Mutating a minibinder against chloramphenicol phosphotransferase

The target is chloramphenicol phosphotransferase from Pseudomonadota.

Target sequence: MDIIFLNGASSTGKTSIVKALQDLLEDNYLHIGIDKFLGMMPEKTNDWVGETVKDGFYWQQTQLADGTQAYRVTAGTYGKQVNDAYRQCTANLAQMGLKIIVDDIINGNEELQLWKILLKSYRVIYVGVFCDEDTLKRREKSRGDRKIGTAIEQNHRVHQNIDYDFTVNTTNISALDCATAIATKMNNVD

Starting binder sequence: GDYLVTDAQLEEALDAFFPDASPEMRARVRRAYAVLKAQGLNYPAAVMRVLMRAYLDENGLDEDDFDDLDDLFGPGSPLFRRFFGERR

Modelled complex:
């Protein structure tokens, strides 16, 4: 497997799953993700307080289908450029022969198709990382660094119309157990 | 070169260094170790990383937030000496 693609909401434990996978797999996998590219952006281009619109990334107040108030991490013009560059950089790393674990929070099947086009020459396993809403709410609140309702909005959006190769649920399953399951699936698919 | 950690050596390490590990932690370690063993990858370094991951999970700890991680799993630790010391 050239690429392991993990898609799931914030606070589902994807980073811990990536670290465990790197320990369990024979091949060396780079960890790339949208959060690493967010970390390269000038702080002034983003609003992580949730009060202003920015050219990078900011929180936008929204509602779920059931009327629940939520917040969506939204990209302005610069944020869209950075997000596109991140996808292109990922494909370039794969072109250089590097194995990769992608850790992302995508906009459902529409964005997945962008990834599939870019990664069509490689063997990719697309993994959905799920977590129950009550657990996501508790984990997000415990972090204190996110607008409350961000993880729930993502949980409703990021999996839409996606048919994954494999799924894991972190509600009652540790990151190590999730990584163990993914590694086992990879050994059986080859 | 490196040796492969046996099932017995894994259980001895769990008993000696993680005596308070829950049945769930022990099962997590065994499942991850089985994945390593099936690939012939159950080297001491890999098994120690599995033990570390299971310990962090059991205690709700993040690798970045745990100041004593190197003392428990690093080169000077008793666990490290068990796997990399004068014995195999």
């Amino acid at each position: 497997m050239d690429i392991i693609f993990l898609n799931g909401a914030s606070s589902t434990g994807k980073t811990s799953i990536v670290k465990a996978l790197q320990d369990l797999l024979e091949d060396n996998y780079l960890h790339i993700g949208i959060d690493k590219f967010l970390g390269m952006m000038p702080e002034k281009t983003n609003d992580w307080v949730g009060e202003t619109v920015k050219d990078g990334f900011y929180w936008q107040q929204t509602q779920l289908a059931d009327g629940t108030q939520a917040y969506r991490v939204t990209a302005g013009t610069y944020g869209k450029q950075v997000n596109d560059a991140y996808r292109q950089c990922t494909a370039n790393l794969a072109q250089m022969g590097l194995k990769i674990i992608v850790d992302d929070i995508i906009n459902g099947n529409e964005e997945l198709q962008l990834w599939k086009i870019l990664l069509k020459s490689y063997r990719v396993i697309y993994v959905g990382v799920f977590c129950d809403e009550d657990t996501l709410k508790r984990r997000e609140k415990s972090r204190g660094d996110r607008k409350i309702g961000t993880a729930i909005e993502q949980n409703h959006r990021v999996h839409q119309n996606i048919d994954y190769d494999f799924t894991v649920n972190t509600t009652n399953i540790s990151a190590l157990d999730c990584a163990t399951a993914i590694a086992t699936k990879m050994n059986n698919v080859d | 070169g490196d040796y492969l950690v046996t099932d017995a050596q894994l259980e001895e390490a769990l008993d000696a260094f993680f005596p308070d590990a829950s049945p769930e932690m022990r099962a997590r370690v065994r499942r991850a170790y089985a994945v390593l063993k099936a690939q012939g990858l159950n080297y001491p370094a890999a098994v120690m990383r599995v033990l570390m991951r299971a310990y962090l999970d059991e205690n709700g700890l993040d690798e970045d937030d745990f100041d004593d991680l190197d003392d428990l799993f690093g080169p000077g630790s008793p666990l490290f000496r068990r796997f990399f010391g004068e014995r195999r």

All structures and binding changes described here are computed predictions, not laboratory observations.

Round 1 combines L36I, Q39F and D57A. Binder L36 and Q39, in helix 2, meet target L24 through packing and a backbone hydrogen bond, respectively. Binder D57, in helix 3, rests against target S174 and hydrogen-bonds to the backbone of L176. Do these mutations make a better binder in the prediction?

Result: No, a far worse one, with no reliable bound arrangement. Phenylalanine and alanine side chains cannot make those hydrogen bonds, and isoleucine changes the shape offered to target L24. Any of these could be responsible, and the starting design remains the current lead.

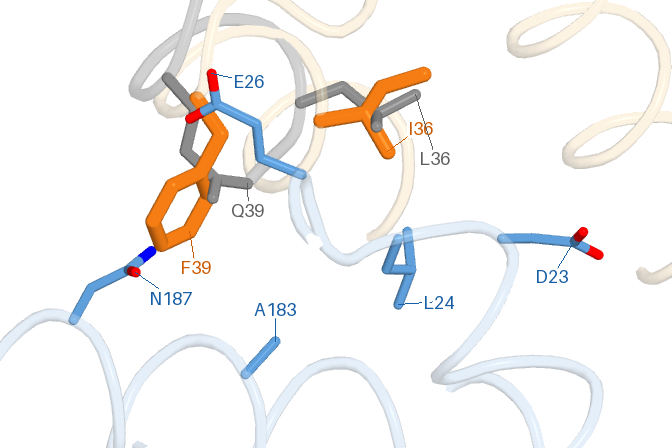
Binder Q39F and L36I overlaid on the earlier pose near target L24, E26 and N187, with old side chains gray, new ones orange and target residues blue. Throughout, dashed lines are the polar contacts of just the one model drawn; the discussion ignores those that don't recur across predictions.

Round 2 tries A32T. Binder A32, in helix 2, sits against target L176. Is the variant predicted to enhance binding?

Result: No, predicted binding drops sharply, and the model cannot place the binder with confidence. Threonine adds a branch and a hydroxyl, which probably fit poorly in a close, nonpolar contact.

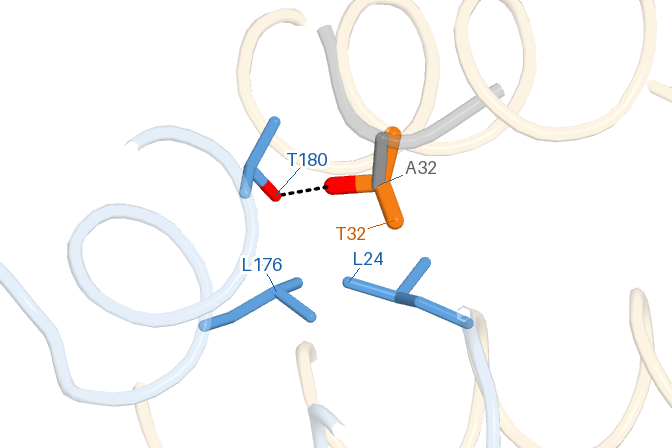
Binder A32T beside target L24, L176 and T180.

Round 3 tries R53E. Binder R53, in helix 3, lies across target K19, A20 and L176 and forms a salt bridge with D23. How is the computed binding outcome best described?

Result: Severely impaired binding, with no dependable pose. The likely cause is that glutamate brings a negative charge up to target D23 while offering less surface for packing.

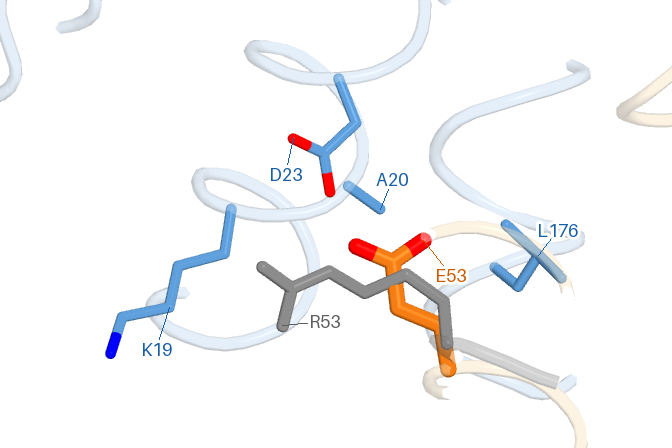
Binder R53E among target K19, A20, D23 and L176.

Round 4 tries R53Y, replacing the same arginine that covers target K19, A20 and L176 and pairs with D23. Does it hurt predicted binding?

Result: No, predicted binding is essentially unchanged, and the current lead stays. The tyrosine lies against all of these target residues and hydrogen-bonds to D23 and the K19 backbone. A positive charge therefore seems dispensable here if the side chain can both pack and donate a hydrogen bond.

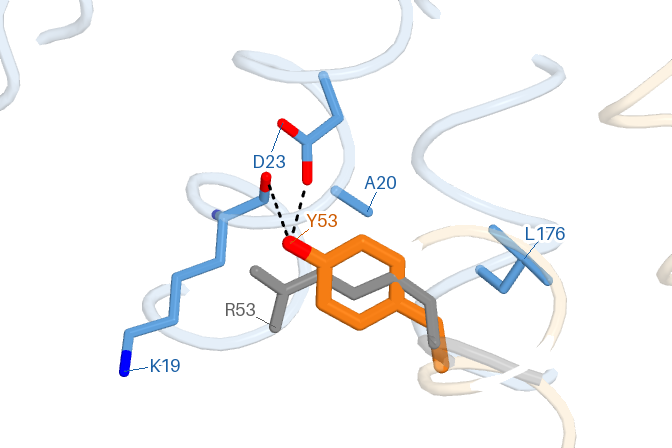
Binder R53Y with target K19, A20, D23 and L176.

Round 5 pairs L36V with E63V. Binder L36 touches target L24, and binder E63, in helix 4, forms a salt bridge with target K19. In the model, does the pair tighten or loosen the complex?

Result: It loosens the modelled complex greatly, leaving no convincing pose. The shorter valine at 36 may fail to reach target L24, and valine at 63 gives up the charge pair. The two effects cannot be separated.

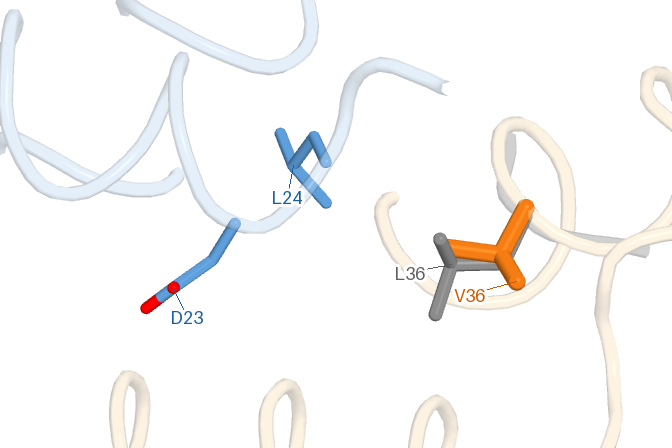
Binder L36V next to target D23 and L24.

Round 6 makes R28T, R31N and A32L in helix 2. Binder R28 and R31 both form salt bridges with target D177, R28 also hydrogen-bonds to target S174, and A32 contacts target L176. Would one expect this variant to bind less well than the current lead?

Result: Yes, much weaker binding is expected, and no trustworthy complex emerges. Target D177 loses its positive partners while leucine enlarges position 32. Crowding there would agree with A32T, though the lost charges could matter as much.

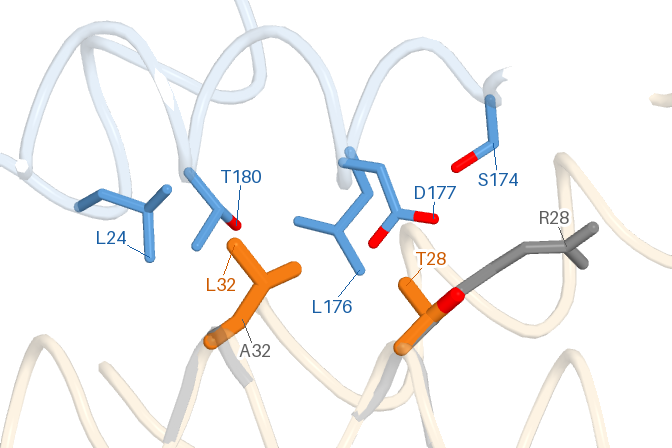
Binder R28T and A32L laid onto the earlier pose, near target S174, L176 and D177.

Round 7 tries L41R. Binder L41, in the loop after helix 2, leans on target E26. Does the model make this a better binder?

Result: Yes, it does, and the variant becomes the current lead. The arginine keeps the contact with target E26 and adds a hydrogen bond to the L24 backbone, while binder V35 now meets L24 too. A long, positive hydrogen-bond donor plausibly suits this acidic stretch with its accessible carbonyls.

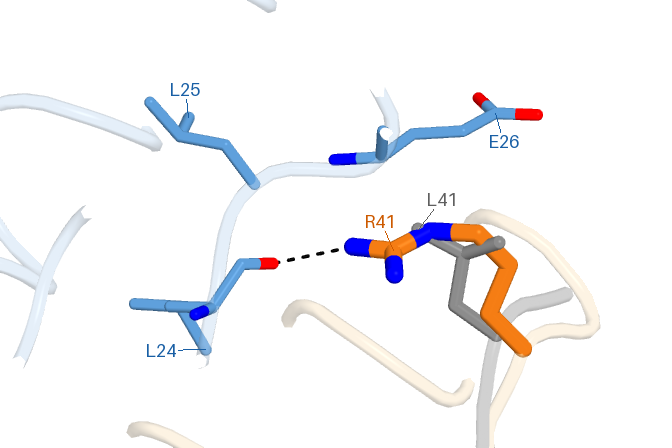
Binder L41R alongside target L24, L25 and E26.

Round 8 tries R53H, again replacing the arginine that spans target K19, A20 and L176 and pairs with D23. Does this variant enhance binding in the prediction?

Result: Yes, predicted binding is enhanced, and H53 joins R41 in the current lead. Histidine lies against the same residues and hydrogen-bonds to target D23, although binder V35 loses touch with target L24. A compact ring may fit more neatly than arginine, but the contacts do not show why histidine gains where tyrosine only held level.

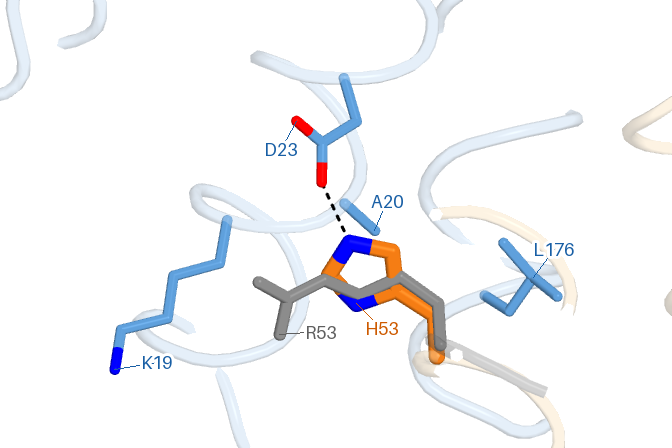
Binder R53H amid target K19, A20, D23 and L176.

Round 9 combines R41W, R49E and D57M. Binder R41 contacts target E26 and the L24 backbone, and R49, in helix 3, forms a salt bridge with target D23. Binder D57 hydrogen-bonds to target S174 and the L176 backbone. What binding outcome is computed?

Result: Greatly impaired binding, without a credible pose, so none of these is kept. Glutamate at 49 probably repels target D23, methionine cannot reproduce the aspartate's hydrogen bonds, and tryptophan may be too bulky. Their individual shares are unknown.

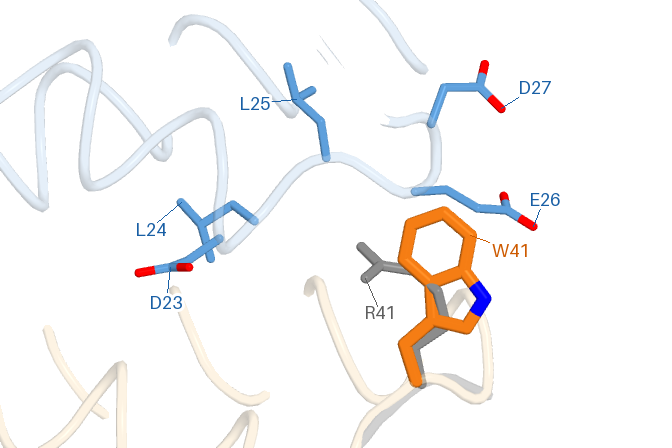
Binder R41W superimposed on the earlier pose, beside the target stretch from D23 to D27.

Round 10 combines R28A, L56R and G60D. Binder R28 hydrogen-bonds to target S174 and pairs with D177. Binder L56, in helix 3, and G60, in the following loop, have no lasting target contact. Do these mutations hurt predicted binding?

Result: No, they are predicted to help, and all three enter the current lead. Binder A28 simply rests on target D177, R56 grazes target S16 and K19, and D60 makes no steady contact. Binder R41 gains hydrogen bonds to the target backbone at D23 and L25, and binder D57 gains one at A175. Binder D57 loses its bond to target S174, as does binder Q39 to target N187. The binder may be settling slightly differently. No single mutation can take the credit, but the R28 salt bridge appears expendable.

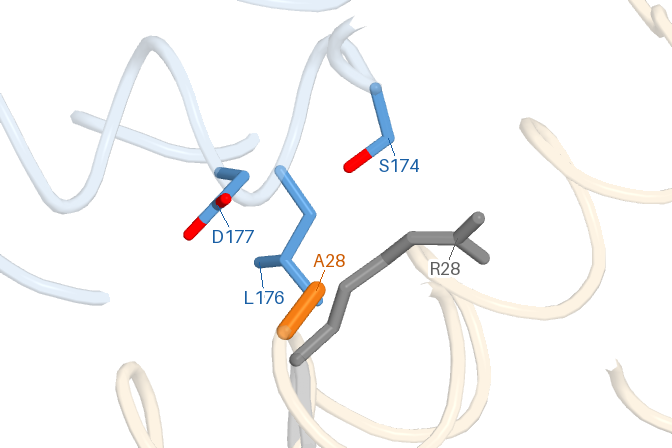
Binder R28A facing target S174, L176 and D177.

Round 11 tries R41I. Binder R41 now hydrogen-bonds to the backbone of target D23, L24 and L25 and lies against E26. Does the modelled complex tighten or loosen?

Result: Neither; it is about the same, and R41 stays. Isoleucine keeps only the contact with target E26. Binder A28 also loses touch with target D177, and binder D57 loses its bond to target A175. However, binder Q39 picks up hydrogen bonds to the target backbone at L24 and E26, which may compensate.

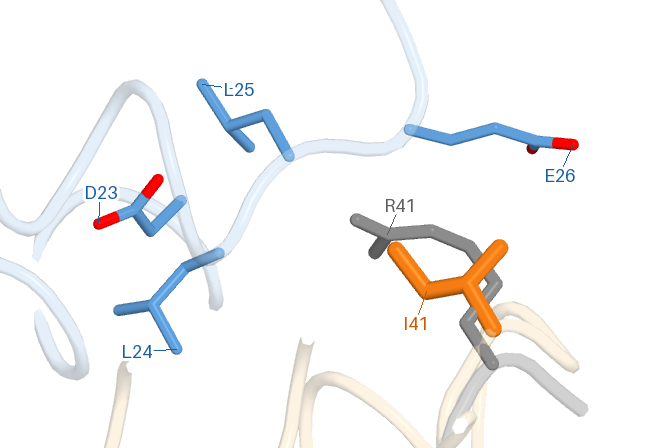
Binder R41I by target D23, L24, L25 and E26.

Round 12 tries V29A. Binder V29, in helix 2, only brushes target L176. Would one expect weaker binding than with the current lead?

Result: No, better binding is expected, and A29 is carried forward. The alanine still only brushes target L176, while binder A28 and E63 lose contact with target D177 and T15, respectively. These contacts do not explain the gain, though alanine's greater preference for helices could contribute.

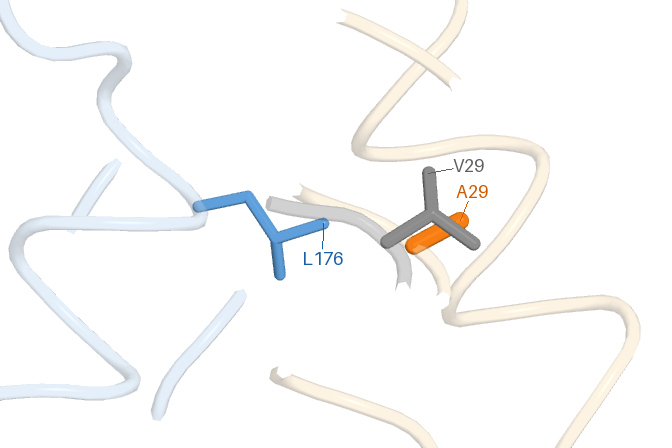
Binder V29A near target L176.

Round 13 combines R31Q, L36F and R41Q. Binder R31 pairs with target D177, L36 touches target L24, and R41 contacts target E26 and the backbone from D23 to L25. Is the variant predicted to be a better binder?

Result: No, a much worse one, for which the model finds no convincing placement. Since isoleucine was tolerated at 41, the lost R31 salt bridge and the large ring at 36 are the likelier culprits, although neither is tested alone.

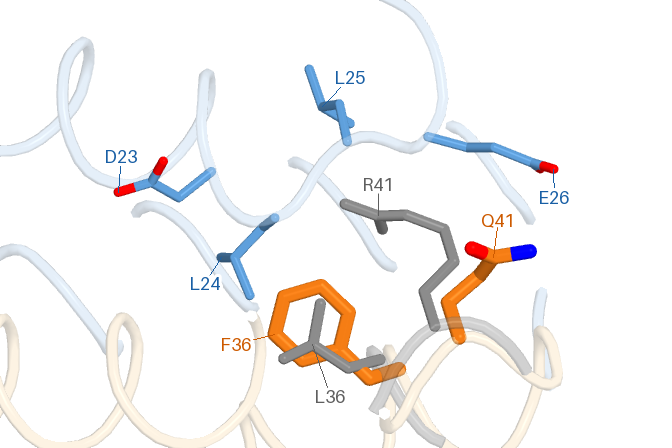
Binder R41Q and L36F with target D23, L24, L25 and E26.

Round 14 pairs G1L, at the binder's N-terminus, with D68A, in helix 4. Neither original residue keeps contact with the target. Does the variant enhance computed binding?

Result: Yes, it does, and both mutations pass into the current lead. Neither new residue has a steady target contact either, so the interface offers no explanation. An indirect effect on the binder's fold or charge is possible.

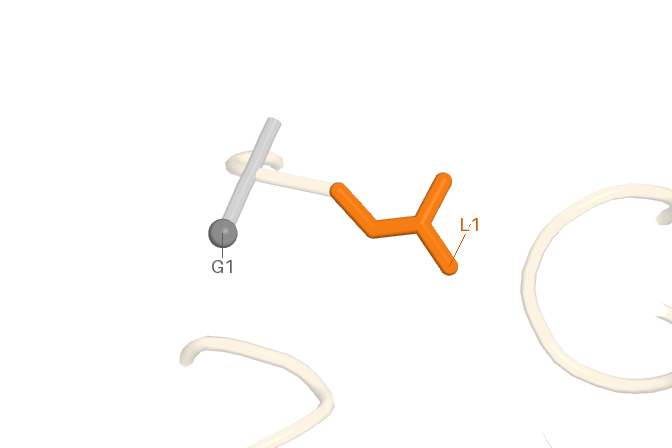
Binder G1L, with no target residue close enough to be drawn.

Round 15 combines R31E, R56V and D57R. Binder R31 pairs with target D177, and R56 by now lies against target S16 and hydrogen-bonds to its backbone. Binder D57 rests on target S174 and A175 and hydrogen-bonds to the backbone of A175 and L176. How is the predicted outcome best described?

Result: Strongly impaired binding, so the current lead stands. Binder E31 only skims target T180, V56 and R57 lose steady contact, and binder E63 gains packing against target K19. Glutamate at 31 probably repels target D177, and arginine cannot accept hydrogen bonds from backbone amides as aspartate can. The loss belongs to the combination.

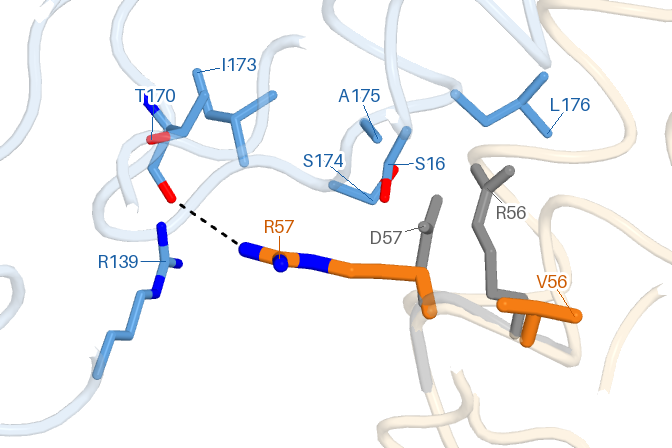
Binder D57R and R56V near target S16, S174, A175 and L176.

The best design overall comes from round 14 and is predicted to bind far better than the start. It carries G1L, R28A, V29A, L41R, R53H, L56R, G60D and D68A.

Final binder sequence: LDYLVTDAQLEEALDAFFPDASPEMRAAARRAYAVLKAQGRNYPAAVMRVLMHAYRDENDLDEDDFDALDDLFGPGSPLFRRFFGERR

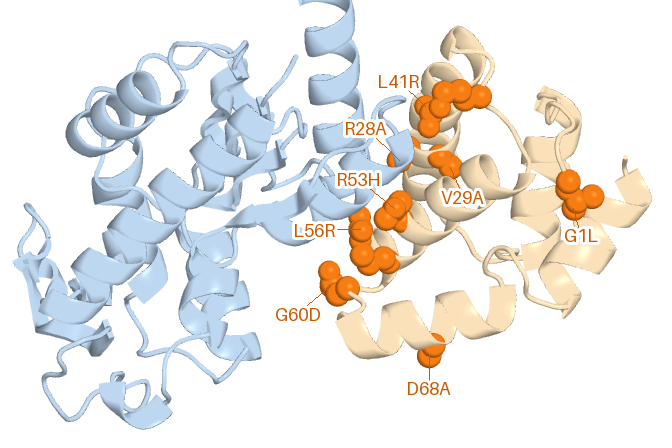
The whole final complex, with the target pale blue, the binder pale orange and the side chains that differ from the start as orange spheres.

What does this target want from a binder? The predictions favor nonpolar packing on target L24 and L176, surrounded by well-matched polar groups. On binder helix 2, that means a small alanine at 32 against L176, V35 and L36 against L24, and a positive R31 for D177. Binder positions 28 and 29 can be small. At 41, arginine is favored for reaching the target backbone from D23 to L25, though isoleucine does about as well.

On helix 3, the predictions favor a side chain at 53 that covers target K19, A20 and L176 and hydrogen-bonds to D23, with histidine the best of those tried. The final model also places binder R49 against target D23, R56 at the S16 backbone and D57 at the A175 and L176 backbone, while binder E63 pairs with target K19.

The predictions disfavor threonine at 32 and glutamate at 53, each costly on its own. Negative charges at 31 or 49, leucine at 32, and replacements for L36, D57 or E63 also look risky, although that evidence comes only from combined mutations.